The surface this nanobody covers centres on a β-strand whose backbone is open to hydrogen bonding, flanked by nonpolar side chains and nearby loops. It belongs to an MD-2-related lipid-recognition domain-containing protein from Anopheles. All structures and binding outcomes described here are computed, not measured.

Target sequence: MLPNVWILTIVSVLASVSHPCDASVRITNYTDDYDPKYLDVDLRVRRLDQTTAIDFDLDLKQVLDKNVEYDVRLCKRIAGKYHQMMYTGRQQLCGKELRRSRNLLDRYIASELVKHSNLTTRCPIATGHYEVRNFEIDDRHLMMSVVPSGEFLIEVGVYHRGKEIKMNRWYVTAT

Starting nanobody: QVQLVESGGGLVQPGRSLRLSCAASGYTLSNNYVAWYRQAPGKQRELVASIFADGYTYYADSVKGRFTISRDNGKNTVYLQMNSLKPEDTAVYYCNVRFPTYWGQGTQVTVSS

Folding the sequences together gives this model.
Amino acid sequence: MLPNVWILTIVSVLASVSHPCDASVRITNYTDDYDPKYLDVDLRVRRLDQTTAIDFDLDLKQVLDKNVEYDVRLCKRIAGKYHQMMYTGRQQLCGKELRRSRNLLDRYIASELVKHSNLTTRCPIATGHYEVRNFEIDDRHLMMSVVPSGEFLIEVGVYHRGKEIKMNRWYVTAT
Amino acid sequence: QVQLVESGGGLVQPGRSLRLSCAASGYTLSNNYVAWYRQAPGKQRELVASIFADGYTYYADSVKGRFTISRDNGKNTVYLQMNSLKPEDTAVYYCNVRFPTYWGQGTQVTVSS
Repeated sequence: MLPNVWILTIVSVLASVSHPCDASVRITNYTDDYDPKYLDVDLRVRRLDQTTAIDFDLDLKQVLDKNVEYDVRLCKRIAGKYHQMMYTGRQQLCGKELRRSRNLLDRYIASELVKHSNLTTRCPIATGHYEVRNFEIDDRHLMMSVVPSGEFLIEVGVYHRGKEIKMNRWYVTAT
Repeated sequence: QVQLVESGGGLVQPGRSLRLSCAASGYTLSNNYVAWYRQAPGKQRELVASIFADGYTYYADSVKGRFTISRDNGKNTVYLQMNSLKPEDTAVYYCNVRFPTYWGQGTQVTVSS
């Protein structure tokens, strides 16, 4: 479902830019632009000592059928400009099975998100209230990745029947 | 199954050129960040060059002007053209991608002095 994949996508991208132990990854800003005919969102991000905690409330106002897509764009700021490092392309949201991913981090994130939310990826996604409570991203949960330091922008788009209904932006500093 | 297969390494004399290839299966290299790393005996793995989805390229100072990274999306392959090779370029060269992170098994480049 929308918040499920959106949160998992953001966490996966954050995990890919973070370092274990001696590195620092900070969310320095975030924005959430959405079509209020589709949904209302209240996203809250708290910095703890070694983790970042996310709380999320979404009121879905229209049923999302199987024509729901998302994409992710990762950019790095170089000489005052954001250069696009990676773009996933449009991905189908419905039926996404992170629990069966070959990536151990994806499976861990999916497991932890189920513990902290009422989310689903089975479509159609009914109208109603969806929530994530105290979902923590540990700075040290990143395994075996060399992450360059820098300033990053992560854009997560959500689309229904080709129309953008939500664009979430995360500004991140890795040192 | 994601596989990254490096090829094109070998033994060459100083001043010669080699072209390394990184071919991917189960992973699309277009619109993605792809990097070449190298590791010499007794040293840590270091970033050599990378290419961004938008075409921006980065080079380590030690290889600027001699190495060129490029991408062929039709072949799902990234190349490292290595010109004016020096004995200091001797290393195992690895292809690296992210989201998620994968490494190839590496290809040996040896520049005899």

Numbering runs sequentially along each chain and follows no antibody scheme. Binder residues N31 and Y33 in CDR1, and A53 and D54 in CDR2, form backbone hydrogen bonds along the target strand between Q84 and Y87. Binder F52 and Y56 cover target I78 and H83, while F99 in CDR3 rests against target S16, L74 and M86. Each variant is built from and compared with the incumbent, the best design so far.

## Variant 1

With F52Y/D54G/F99M/P100N, predicted affinity falls sharply. No reliable binding pose emerges. Glycine removes the D54 side chain that hydrogen-bonds to target H83, and both phenylalanine contacts change, but the four effects cannot be separated.

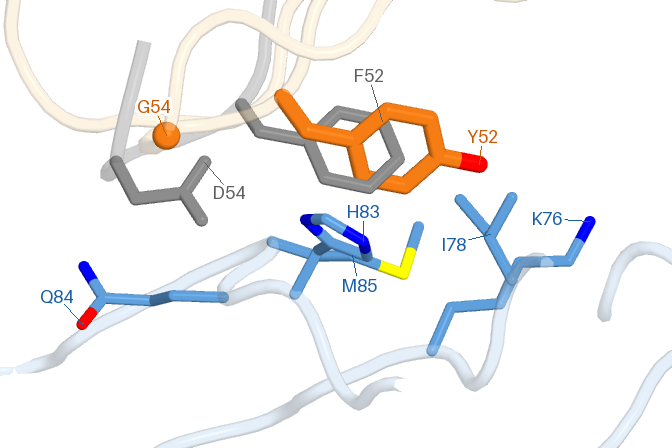
F52Y and D54G beside target K76, I78 and H83–M85, with old side chains gray, new ones orange and target residues blue. In every panel, a dashed line is a polar contact in that particular model; only those that persist from model to model count as bonds in the text.

## Variant 2

Y33L/Y56R/R98L/F99A brings a large fall in predicted affinity. Three aromatic rings disappear together, from contacts that include target M85, I78 and L74. Lost packing may explain why the model cannot place the binder with confidence.

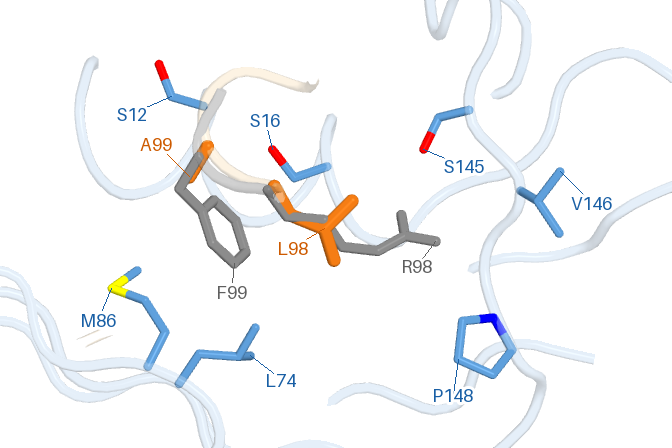
R98L and F99A, overlaid on the incumbent's pose, near target L74, M86 and V146.

## Variant 3

For A53Q/R98N/F99M/T101E, predicted affinity falls steeply, and the pose is uncertain. Asparagine may be too short to keep binder R98's hydrogen bond to the target V146 backbone, though any of the substitutions could contribute.

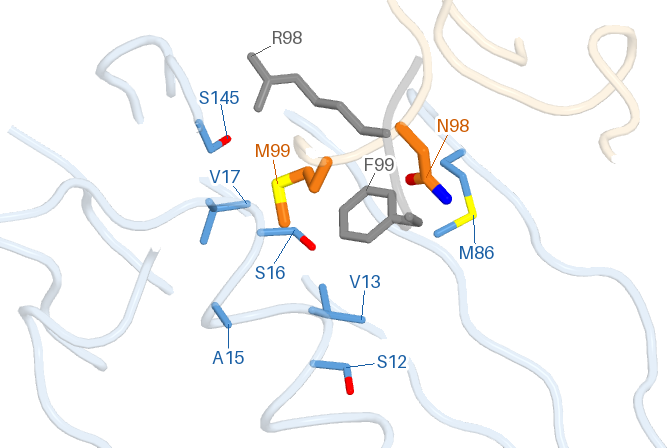
F99M and R98N, placed on the incumbent's pose, near target S16, M86 and S145.

## Variant 4

Y33R alone makes predicted affinity fall sharply, leaving no dependable pose. Binder Y33 both pairs with the backbone of target M85 and packs against that residue. Arginine has the same backbone groups, so the likely problem is a flexible, charged side chain replacing a ring that suits methionine.

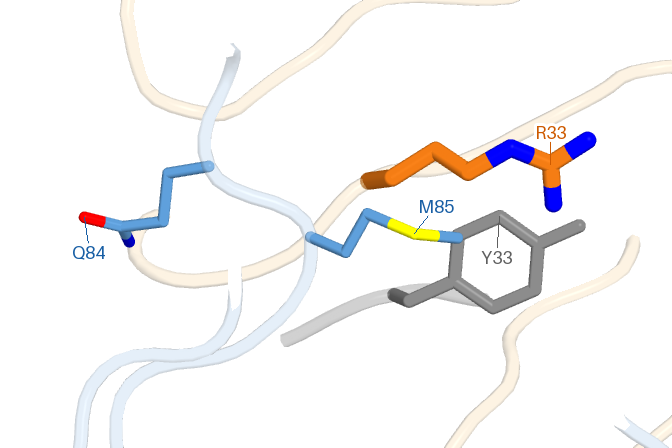
Y33R beside target Q84 and M85.

## Variant 5

With A53Q/T101A, predicted affinity rises, and this variant becomes the incumbent. Binder Q53 keeps alanine's backbone bonds to target Q84 and M85, adds a hydrogen bond to Q84, and reaches across M85, M86 and Y87. Binder position 101 gives up only a glancing contact with target S145, while D54 loses its bond to target H83. Glutamine's reach plausibly helps, but neither substitution is tested alone.

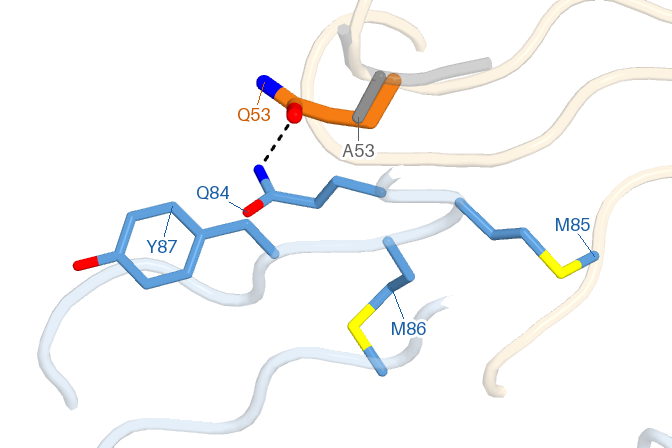
A53Q beside target Q84, M85, M86 and Y87.

## Variant 6

P100N produces a steep fall in predicted affinity and an unresolved pose. Binder P100 only grazes target N103, so contacts do not explain the loss. Proline restricts backbone rotation and may hold CDR3 in a useful shape.

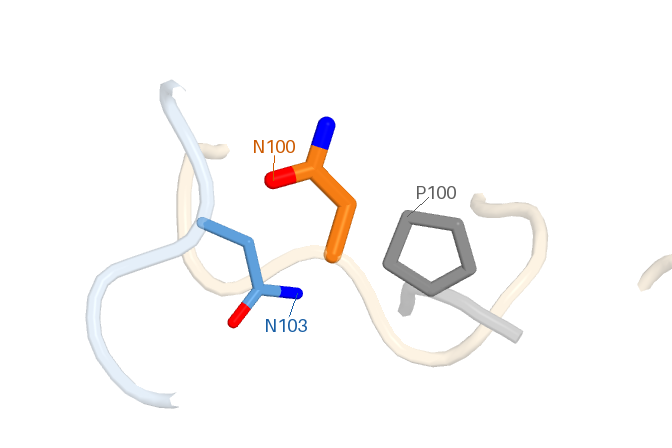
P100N near target N103.

## Variant 7

Under Y33D/D54G/Y56N/R98N, predicted affinity falls far below the incumbent's, with no convincing pose. Small polar groups replace the rings covering target M85, I78 and H83. The binder also loses R98, which in the incumbent bonds to target S145 and lies against V147. Several losses may add together.

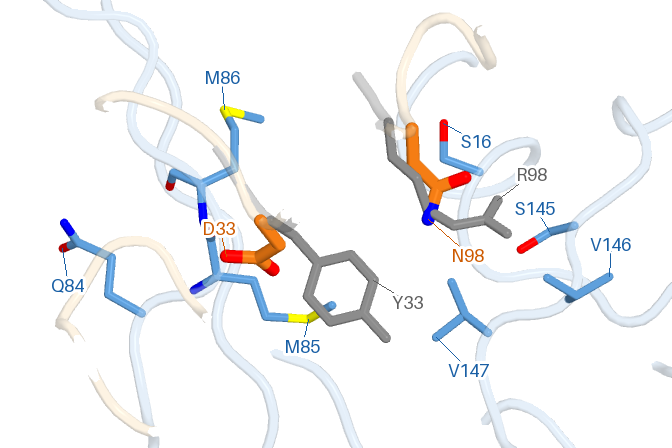
R98N and Y33D, overlaid on the incumbent's pose, near target M85, S145 and V147.

## Variant 8

N31Q/F52Y/R98L/Y102E gives a rise in predicted affinity, and all four substitutions carry forward. Binder Q31 retains the backbone bond to target Y87 and adds packing against T88. Binder Y52 covers most of the old phenylalanine site, except target K76. Binder L98 loses the bond to target S145 but stays against V147, a suitable nonpolar partner.

Position 102 makes no lasting contact before or after, and binder D54 regains its bond to target H83. The gain cannot be assigned to one substitution.

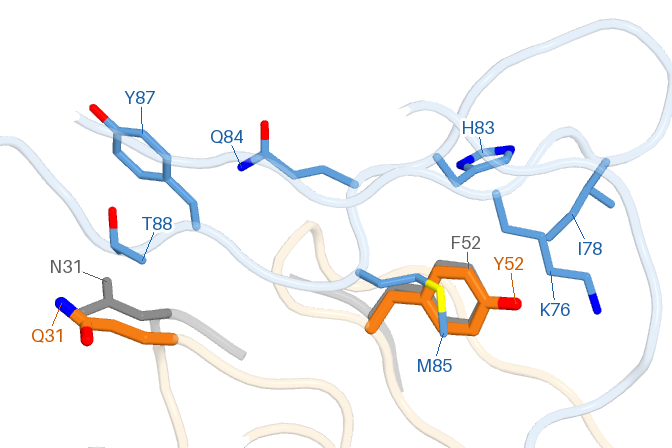
F52Y and N31Q with target I78, H83, Y87 and T88.

## Variant 9

The reversion Y52F leaves predicted affinity essentially unchanged, so the incumbent keeps tyrosine. Phenylalanine recovers contact with target K76, while binder D54 loses its bond to target H83. The shared ring appears to matter more than the hydroxyl.

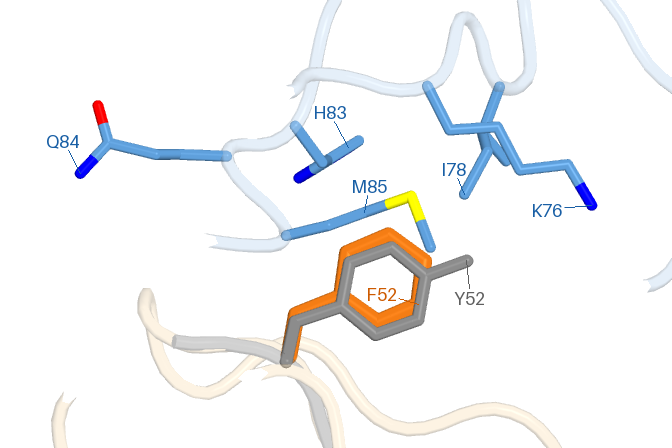
Y52F beside target K76, I78 and H83–M85.

## Variant 10

With A101S, predicted affinity falls, and alanine stays. Both side chains merely brush target S145, so the contacts offer no explanation.

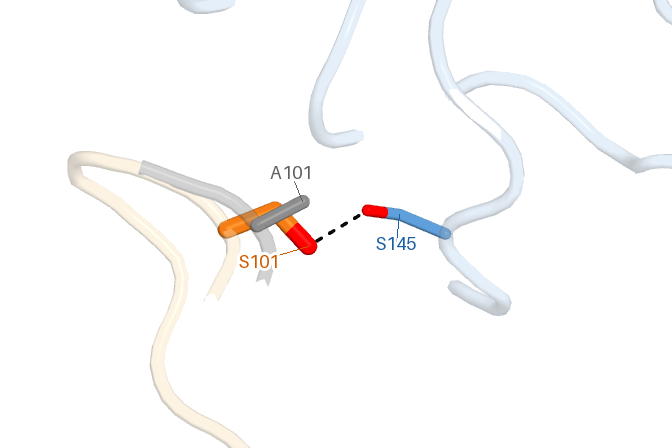
A101S near target S145.

## Variant 11

After F99A, predicted affinity holds about level, and the incumbent stands. The ring's contacts with target V13, L74 and M86 give way to a faint touch on L104. Despite its packing, a large side chain seems dispensable at this CDR3 position.

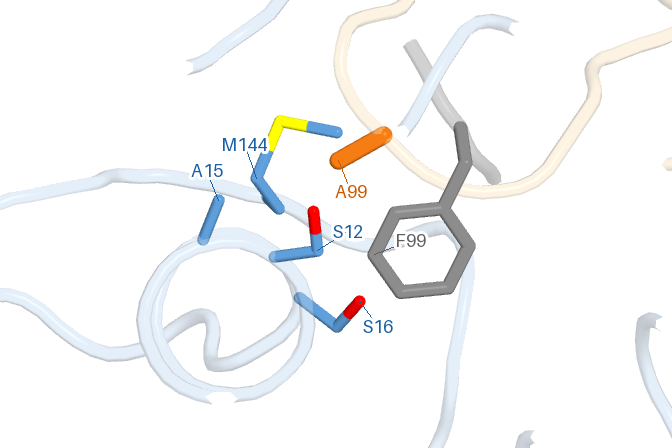
F99A near target S12, A15, S16 and M144, with the incumbent overlaid on the new pose.

## Variant 12

Y52Q/L98F causes a large fall in predicted affinity, and the binder finds no clear placement. Glutamine removes the ring lying across target I78 and H83–M85, while phenylalanine adds bulk where leucine meets target V147. Lost packing, crowding or both could be responsible.

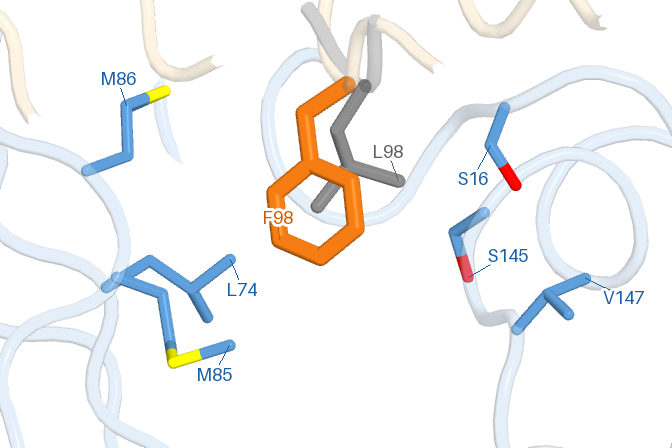
L98F near target L74, M86, S145 and V147.

## Variant 13

With Y56R alone, predicted affinity falls sharply and the pose becomes unreliable. Binder Y56 lies against target I78 and H83. Arginine probably cannot reproduce the broad, uncharged face that tyrosine offers these side chains.

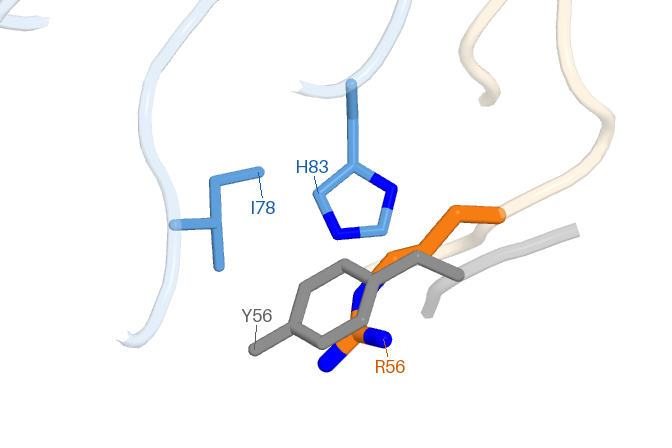
Y56R beside target I78 and H83.

## Variant 14

F99P makes predicted affinity rise, giving a new incumbent. Proline keeps contact with target L74 and M86 but leaves V13, and the pose shifts. CDR1 gains contacts in and beside a target helix: binder G26 bonds through its backbone to target R107, binder Y27 meets target L104, and binder T28 pairs backbones with target R102. Binder D54 loses its bond to target H83.

Since alanine brings no gain here, smaller size alone is an unlikely cause. Proline's constrained backbone and retained packing may favor the new seating.

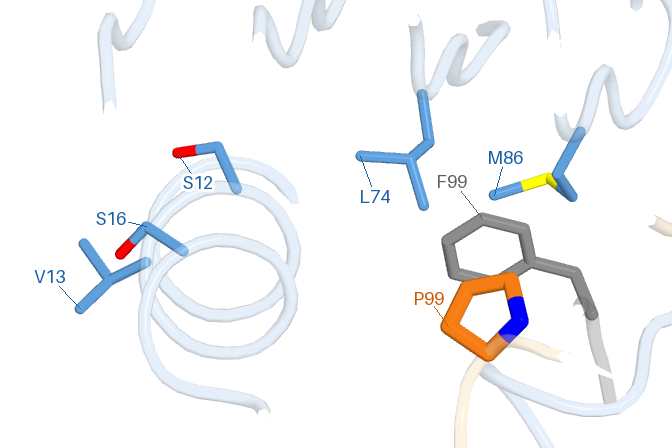
F99P near target V13, S16, L74 and M86.

## Variant 15

For Y33K/Y52I/Q53L/Y56R, predicted affinity falls steeply, with no trustworthy pose. The binder loses three rings around target I78, H83 and M85, along with the amide that bonds to target Q84. Y56R is damaging alone in the previous incumbent, so the other substitutions cannot be judged individually.

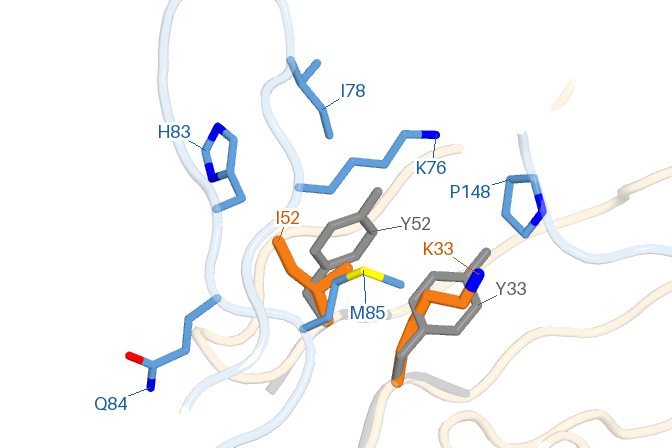
Y52I and Y33K, placed on the incumbent's pose, near target I78, H83 and M85.

## Variant 16

N32E leads to a large fall in predicted affinity. Asparagine lightly touches target M85, M86 and L104, whereas glutamate grazes only M85. The pose shifts, separating binder V2 and Y27 from target L104 and binder G26 from target R107.

New contacts from binder L47, Y52 and D54 to target P148, K76 and H83, respectively, apparently fail to compensate. A longer, charged side chain may fit poorly in the nonpolar surroundings of position 32.

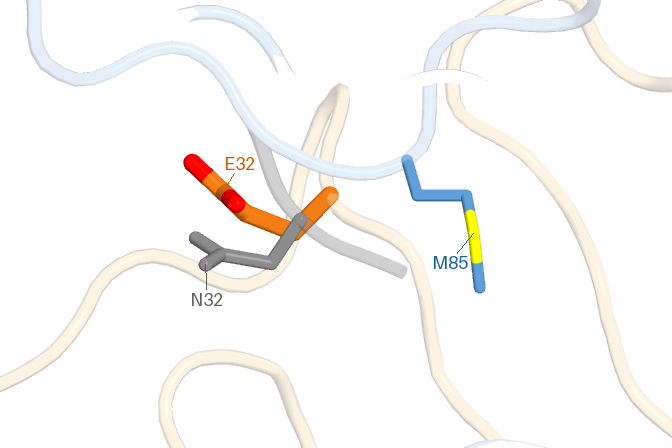
N32E near target M85, with the incumbent overlaid on the new pose.

## Variant 17

With T28I/D54G, predicted affinity falls sharply, and the pose is undetermined. Isoleucine lacks the threonine hydroxyl that bonds to target R102. Glycine removes aspartate's packing against target H83 and Q84 and its side-chain bond to the Q84 backbone. Either loss could matter.

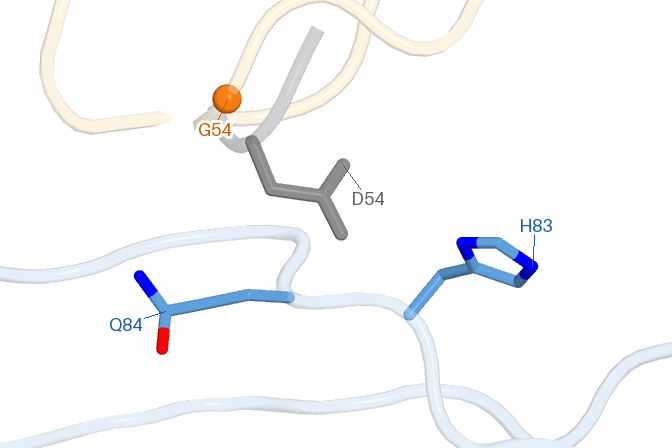
D54G, overlaid on the incumbent's pose, beside target H83 and Q84.

## What the predictions favor

The best design is variant 14, which carries N31Q/F52Y/A53Q/R98L/F99P/T101A/Y102E. Its predicted affinity is far above the starting design's, and its interface is modelled with confidence.

Final nanobody: QVQLVESGGGLVQPGRSLRLSCAASGYTLSQNYVAWYRQAPGKQRELVASIYQDGYTYYADSVKGRFTISRDNGKNTVYLQMNSLKPEDTAVYYCNVLPPAEWGQGTQVTVSS

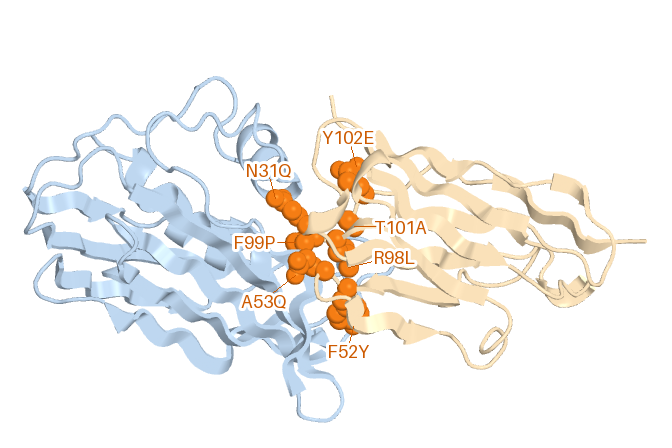
The final complex, with the target pale blue, the binder pale orange and substituted side chains as orange spheres.

The predictions favor a binder whose positions 31, 33, 53 and 54 pair with the backbone of the target's Q84–Y87 strand. Aromatic side chains cover target I78, H83 and M85: tyrosine at binder positions 33 and 56, and tyrosine or phenylalanine at 52. Glutamines at 31 and 53 add packing and hydrogen bonds, although their support, like that for L98 and for keeping T28 and D54, comes only from combined substitutions.

In CDR3, the predictions favor proline at 99 against target L74 and M86, proline at 100 against target L104, L105 and Y108, and alanine over serine at 101. Binder V2, G26, Y27 and E102 also engage the target helix, while framework Y37 and W103 cover target V146.

The substitutions predicted to be most clearly worth avoiding are arginine at binder position 33 or 56, glutamate at 32 and asparagine at 100. Overall, the modelled target prefers aromatic cover beside its strand and a compact, probably constrained CDR3 that lets CDR1 reach the helix.